Q: The target is a type II toxin-antitoxin system VapC family toxin from an Acidimicrobiaceae bacterium.

Target sequence: MKFVDTSWWVAWALPDDARHNDALAMSARLGDGERLLTTSLVVGETWTFLRYRDGHRTAVGFLDEVEDFGSVGKLTVHAVTTEEQPRVWRWLRRHNERPYSSVDATSFEVMRARRLREALTFVLRV

Starting nanobody, numbered sequentially along the chain: EVQLVESGGGLVQAGGSLRLFCAASGFTSSKDIGAWLRQAPGKRREWVALITSKGSTAYADSVKDRFTISRDNAKNTVSLQMNSLKPEDTAIYFCARMRFLYYKLWGQGTQVTVSS

Predicted structure:
């Protein structure tokens, strides 16, 4: 199972993105049994970026594909729970080495809890 | 129901060229990505090339600049031009249709053998 972040979603969604062909190659290398995990915050961040960068049609197309991948069991969209939120906020209070977003911190907590070390990303460091 | 059929495989000398074809026997979605994969003896199946419905392409590093994927939407075919062939390219080649994160349809495969 691999985590998927905003940077990767944006790259595959925009044919003009400089990383688009790399995102396609990453998806093509996935094994048939490989499952993907993202969060509701990543989906929301991706929607907002696509809506402002390219437009409503592209952003709707992204949601349509997320729903399709979920319907075939290839993608799970994790909703942040009330139990997770205090841990994420505690992590943000303690970490000042970079300007971390709440989306990043939530992604790190979800990956940690599930012992995930691999991601489809252009920005996250393991 | 829908079947993918590969053709154009065979025996070729190193440095030679082959063109593979993949035809669908029925309707496929316009959103489907055309892909080629290969499996060498004793190895796992590996991705070779893909082409999206909008014409975006991607290639495995081992075949980049030697192989070219193309599609003909009117004939519902996907093709793979293979140039500068090496013995390491010897494999069964499979065509596939994929959605962005998963493979939907597979062909039966065609043998490509590159002799030294």
């Amino acid at each position: 199972m691999k985590f998927v972040d905003t940077s990767w979603w944006v790259a595959w969604a925009l044919p003009d993105d400089a990383r688009h062909n790399d995102a396609l190659a990453m998806s093509a290398r996935l094994g048939d049994g490989e499952r993907l995990l993202t969060t509701s915050l990543v989906v929301g961040e991706t929607w907002t970026f696509l809506r402002y960068r390219d437009g409503h049609r592209t952003a709707v197309g992204f949601l349509d594909e997320v729903e399709d991948f979920g319907s075939v069991g290839k993608l799970t969209v994790h909703a942040v729970t009330t139990e997770e939120q205090p841990r994420v906020w505690r992590w943000l209070r303690r970490h000042n080495e970079r300007p971390y977003s709440s989306v990043d911190a939530t992604s790190f907590e979800v990956m940690r809890a599930r012992r995930l070390r691999e991601a489809l990303t252009f920005v996250l460091r393991v | 129901e829908v079947q993918l059929v590969e053709s154009g495989g065979g025996l070729v000398q190193a440095g030679g060229s082959l063109r593979l074809f993949c035809a669908a026997s029925g309707f496929t979605s316009s959103k489907d990505i055309g892909a080629w994969l290969r499996q060498a003896p004793g190895k796992r199946r590996e991705w070779v090339a893909l082409i999206t419905s909008k014409g975006s392409t991607a290639y495995a590093d081992s075949v980049k600049d030697r192989f070219t994927i193309s599609r003909d939407n009117a004939k519902n075919t996907v093709s793979l031009q293979m140039n500068s062939l090496k013995p390491e390219d010897t494999a069964i080649y499979f065509c596939a249709r994929m959605r962005f994160l998963y493979y939907k349809l597979w062909g039966q495969g065609t043998q490509v053998t590159v002799s030294s």

A: The structures and every effect on binding described here are predictions from a model, not measurements.

Q: What does L50G do in the binder's CDR2?

A: Predicted affinity falls sharply. The leucine rests against L24 on a target helix, and with glycine the model finds no convincing way to dock the binder. Removing the side chain probably leaves a hole in a hydrophobic contact. The starting sequence remains the working design.

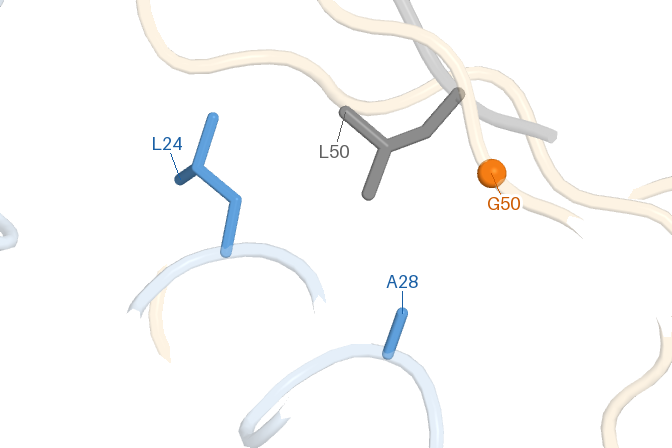
L50G beside target L24 and A28, with the old side chain gray, the new one orange and target residues blue. These views use one predicted model apiece and draw its polar contacts as dashes; the text counts only contacts that most of the models share.

Q: And K31G, in CDR1?

A: It is predicted to be very harmful, so K31 stays. The lysine only grazes target E65, and glycine makes no lasting contact. In CDR3, binder F100 trades target L24 for W9, and binder L101 picks up target S27. So small a lost contact hardly explains the result, though glycine may loosen the loop.

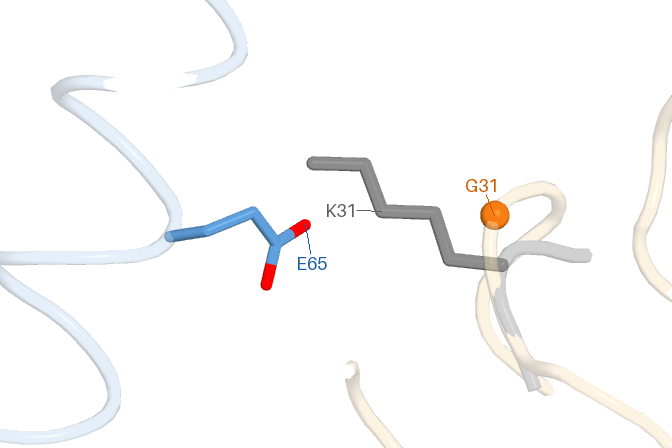
K31G with target E65.

Q: How does A58V/Y102E fare, with edits in CDR2 and CDR3?

A: Predicted affinity rises, and this becomes the working design. Binder A58 touches only target A25, whereas the larger valine covers N21, L24 and A25 on that helix. Binder Y102 hydrogen-bonds to target D68 and lies against F69, V72 and K74; glutamate instead forms salt bridges with target R35 and K74.

Nearby, binder L50 moves from target L24 to A28, and binder F100 gains target D68 and V72. Binder T57 loses its backbone hydrogen bond to target N21, and binder R99 its salt bridge to target E65. Fuller packing and charge pairing could both help, but neither edit is tested alone.

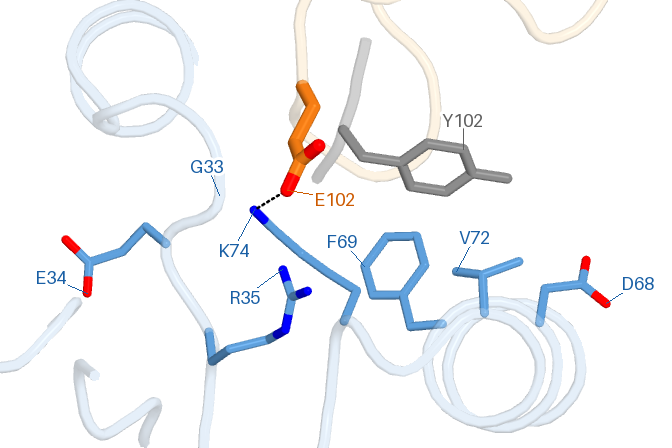
Y102E with target R35, D68, F69, V72 and K74.

Q: What about F100W/L101R in CDR3?

A: The variant is far less likely to bind, by the model, and is dropped. In the working design, binder F100 sits against target D68, F69 and V72, and binder L101 against target W12, L30 and F69. The variant has no reliable docked position. Tryptophan may be too bulky, or arginine's charge ill-suited to the oily patch; the two effects cannot be separated.

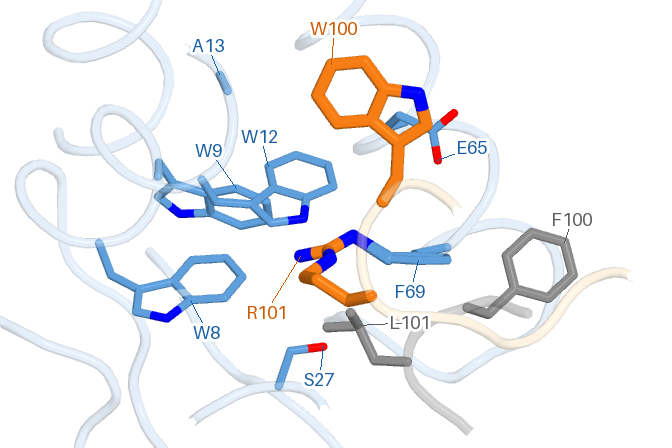
F100W/L101R with target W8, W9, W12, S27, E65 and F69.

Q: What happens with M98L/L101T, in the same loop?

A: The modelled interaction gets much weaker, and neither edit is kept. Binder L98 settles against target A28, which methionine only brushes. Threonine at 101, however, loses target W12 and F69, touching S27 and L30 and hydrogen-bonding to K74. The binder shifts, and its S56 loses a hydrogen bond to target H20. Lost contact with the aromatic rings is a plausible cause.

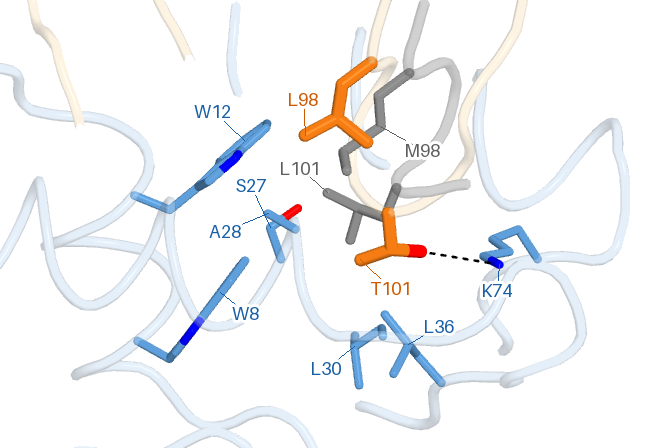
M98L/L101T with target W8, W12, S27, A28, L30 and K74.

Q: And S56N/M98L, in CDR2 and CDR3?

A: That pair is far inferior by the score and is set aside. Asparagine at binder 56 leans on target H20 without serine's hydrogen bond, L98 only skims target S27, and binder V58 loses target N21. These modest changes do not readily account for so large a drop.

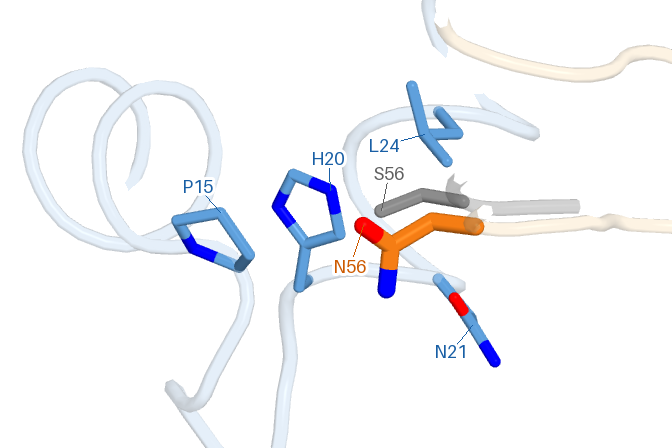
S56N with target P15, H20, N21 and L24.

Q: How does F100L/L101I compare?

A: Predicted affinity falls, so the working design stands. The binder repositions, with L100 reaching target W8, W9, W12, L36 and F69 and making a backbone hydrogen bond to S27. Binder I101 touches target S27, L30 and L36 but neither W12 nor F69. Binder K31 and R99 gain salt bridges to target E65, while binder E102 loses its bridge to target K74. Staying hydrophobic is apparently not enough.

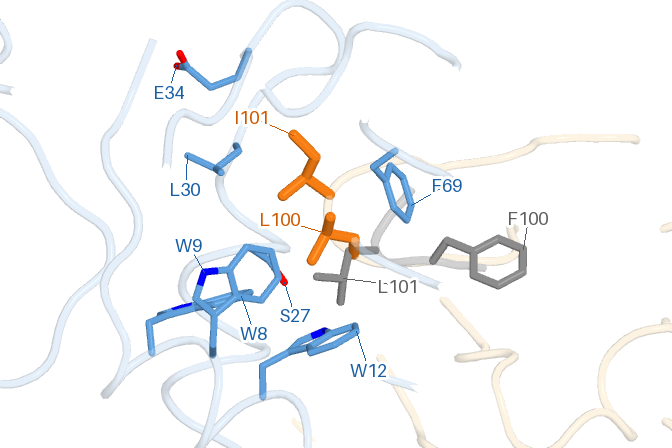
F100L/L101I with target W8, W9, W12, S27, L30 and F69, the old binder laid onto the new pose.

Q: What does L101T do alone?

A: It is predicted to be strongly harmful and is discarded. Threonine again exchanges target W12 and F69 for S27 and a hydrogen bond to K74, and binder F100 loses target D68 and V72. New salt bridges from binder R99 to target E65 and D68 do not compensate. A short polar side chain seems a poor fit here, and the drop does not need M98L.

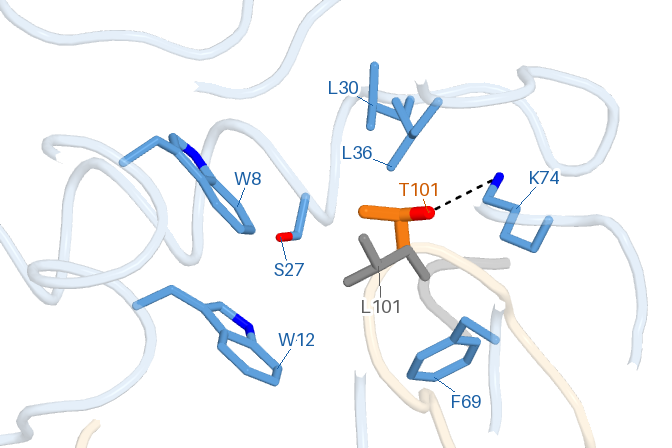
L101T with target W12, S27, L30, F69 and K74.

Q: What about R99K in CDR3?

A: Predicted affinity is essentially unchanged. Neither side chain holds a consistent target contact in this design, and the positive charge is preserved. R99 is retained.

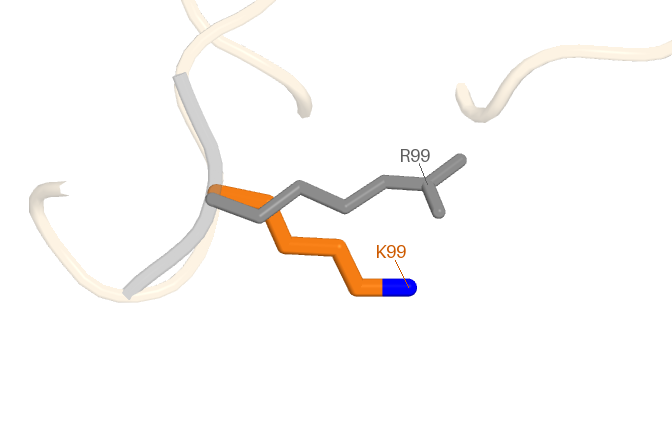
R99K, with no target residue close enough to be drawn.

Q: And K54M/E102T, in CDR2 and CDR3?

A: The modelled interaction gets weaker, so both are left out. Methionine at binder 54 lies against target P15, which lysine scarcely reaches. Threonine at 102 touches target D32 but gives up the salt bridges to R35 and K74, and binder V58 loses target N21. The missing charge pairing is a likely cost, although K54M could contribute.

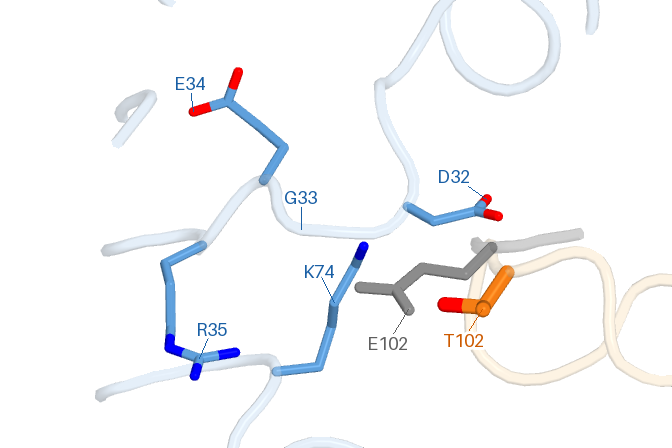
E102T with target D32, G33, E34, R35 and K74.

Q: Does I33L in CDR1 change anything?

A: It is predicted to be harmless, with no clear gain, so I33 stays. Isoleucine touches target W12, while leucine has no stable partner on the target. That contact therefore looks dispensable.

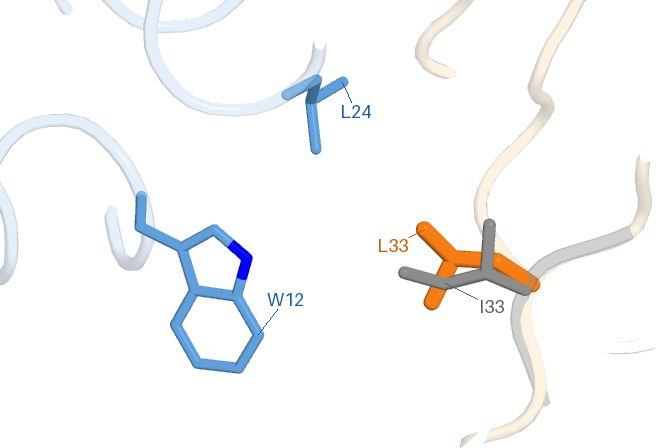
I33L with target W12 and L24.

Q: What is the effect of S56D/L101G?

A: Predicted affinity falls steeply, and the variant is dropped. Aspartate at binder 56 loses the hydrogen bond to target H20 and only grazes P15, H20 and N21. Glycine at 101 has no side chain to lay against target W12, L30 and F69. The binder shifts, and its F100 leaves target D68 and V72. Emptying the hydrophobic site probably matters, but S56D may share the responsibility.

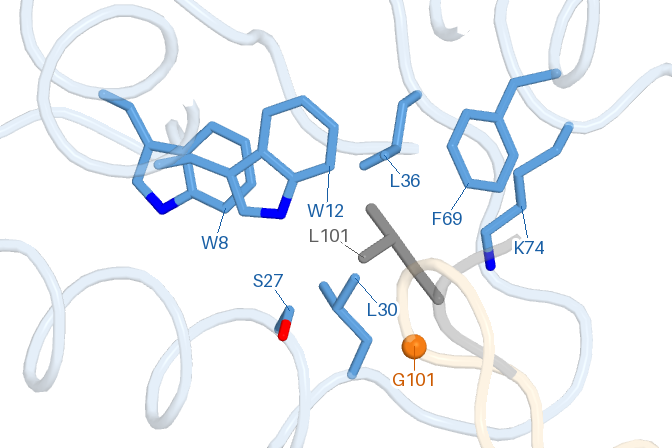
L101G with target W8, W12, S27, L30, F69 and K74.

Q: How does F100E fare?

A: It is superior by the score and joins A58V and Y102E in the working design. Glutamate keeps contact with target F69 and V72 but no longer touches D68, so an aromatic ring appears unnecessary here. No new salt bridge appears, and binder E102 now sits near the like-charged target D32. The contacts leave this gain unexplained.

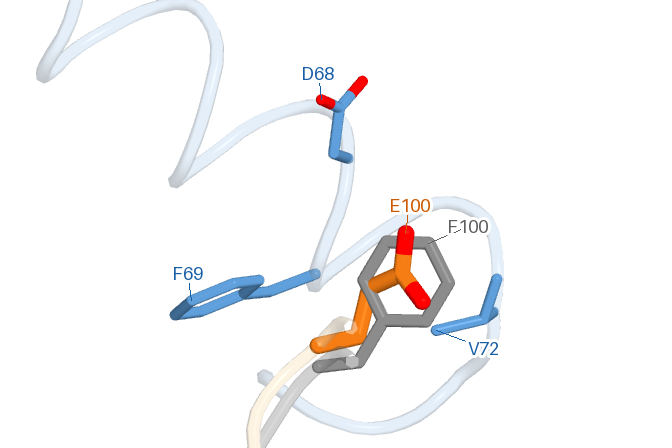
F100E with target D68, F69 and V72.

Q: What does L101T do on this background?

A: The binder becomes much less likely to bind, by the model, so L101 stays. The leucine now nestles among target W8, W12, L30 and F69, and with threonine no dependable complex emerges. This suggests that the design relies on a hydrophobic anchor at 101.

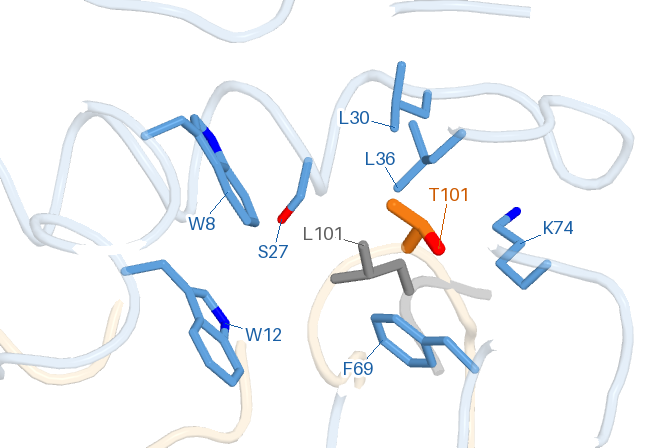
L101T with target W8, W12, L30, F69 and K74.

Q: And the combination E100L/L101T?

A: It is far inferior by the score and is not kept. Binder L100 takes up target W8, W12, L36 and F69, with a backbone hydrogen bond to S27, while binder T101 touches target L30 and hydrogen-bonds to K74. Binder E102 loses its hydrogen bond to the backbone of target G33. A leucine one position earlier reaches the same rings, yet does not seem to substitute for L101.

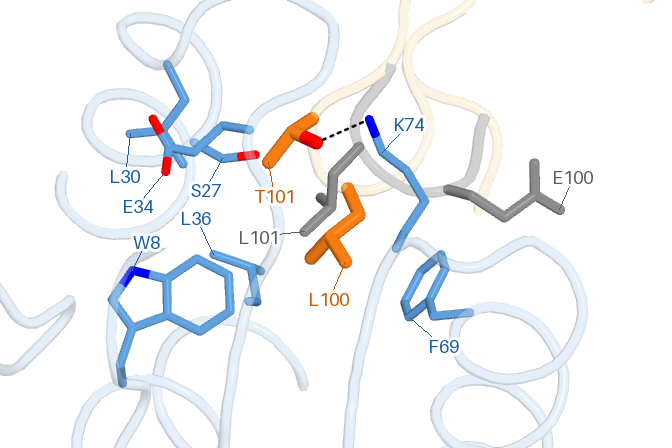
E100L/L101T with target W8, S27, L30, L36, F69 and K74.

Q: What about L101P?

A: The modelled interaction gets far weaker, and the edit is discarded. In place of leucine's packing against target W8, W12, L30 and F69, there is no trustworthy binding arrangement. Proline has less reach and restricts the backbone, either of which could disrupt the fit of CDR3.

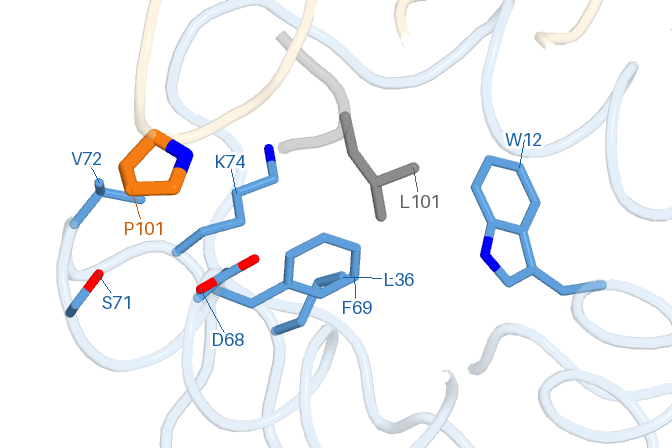
L101P with target W12, L36, D68, F69, V72 and K74, the variant laid onto the earlier design's pose.

Q: How does S56N do by itself?

A: It is predicted to be neutral, and S56 is retained. Asparagine replaces the hydrogen bond to target H20 with one to the backbone of target P15, while still touching H20. Binder L50 also regains target L24. This casts suspicion on M98L in the earlier S56N/M98L pair, though that variant also had F100 instead of E100.

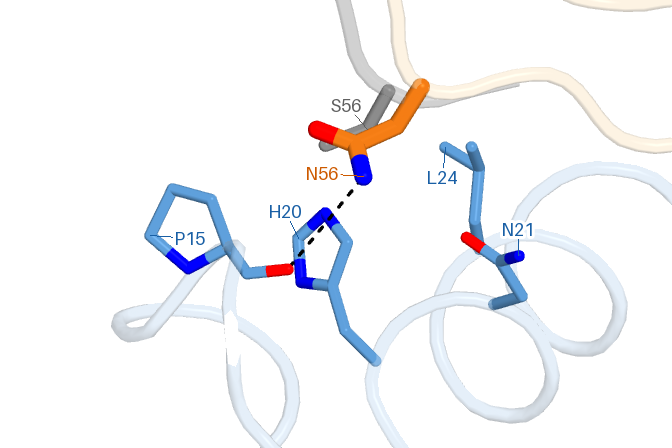
S56N with target P15, H20, N21 and L24.

Q: And L101I alone?

A: Predicted affinity falls sharply, leaving the working design unchanged. Isoleucine keeps target F69 but trades W8, W12 and L30 for S27, L36 and K74. Binder E100 approaches the like-charged target E65, and binder I33 and T52 lose target W12 and L24, respectively. Isoleucine matches leucine in size but branches closer to the backbone, so shape probably matters as well as hydrophobicity.

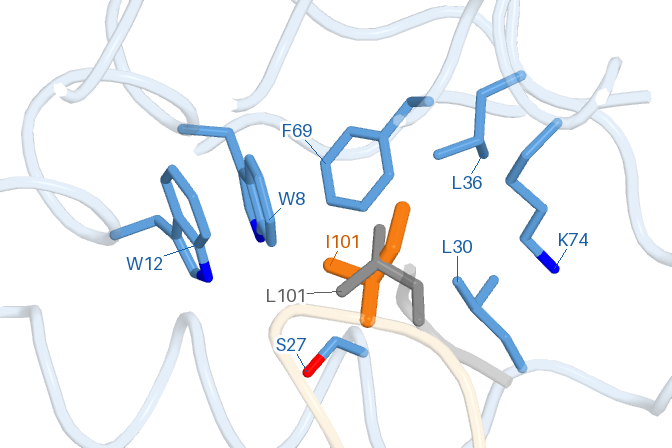
L101I with target W8, W12, S27, L30, L36, F69 and K74.

Q: Which design is best overall?

A: The one carrying A58V/F100E/Y102E. It is far superior to the start by the score, and its interface is predicted with confidence.

Final sequence: EVQLVESGGGLVQAGGSLRLFCAASGFTSSKDIGAWLRQAPGKRREWVALITSKGSTVYADSVKDRFTISRDNAKNTVSLQMNSLKPEDTAIYFCARMRELEYKLWGQGTQVTVSS

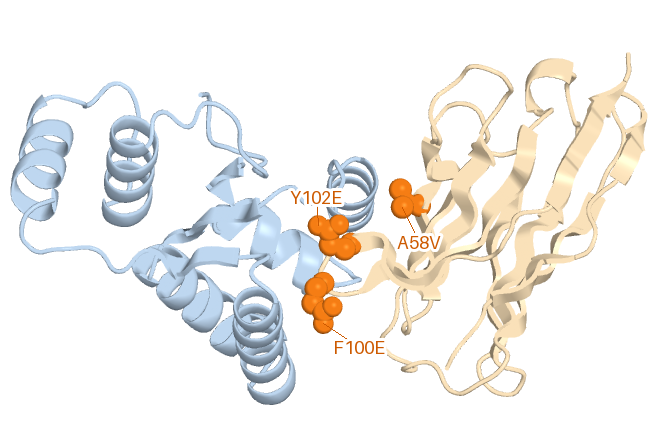
The whole final complex, with the target pale blue, the binder pale orange and side chains that differ from the start as orange spheres.

Q: What does this target want from a binder?

A: Above all, the predictions favor leucine at binder 101, set among target W8, W12, L30 and F69. Every variant replacing it is predicted to be worse, including those with threonine, proline or isoleucine as the only edit.

They also favor nonpolar cover for the target helix running from N21 to R29. Binder W47, L50, T52 and V58 supply it, while binder Y103 hydrogen-bonds to the backbone of target A28. Glutamate is favored over phenylalanine at binder 100, beside target F69 and V72. Glutamate at 102 pairs with target K74, although its benefit cannot be separated from that of V58.

Near target H20, binder 56 accepts serine or asparagine, and the model tolerates I33L and R99K. It disfavors glycine at binder 31 or 50, and M98L remains suspect. Salt bridges from binder R99 to target E65 or D68 are no substitute for the leucine anchor, since they keep appearing in variants predicted to bind more weakly.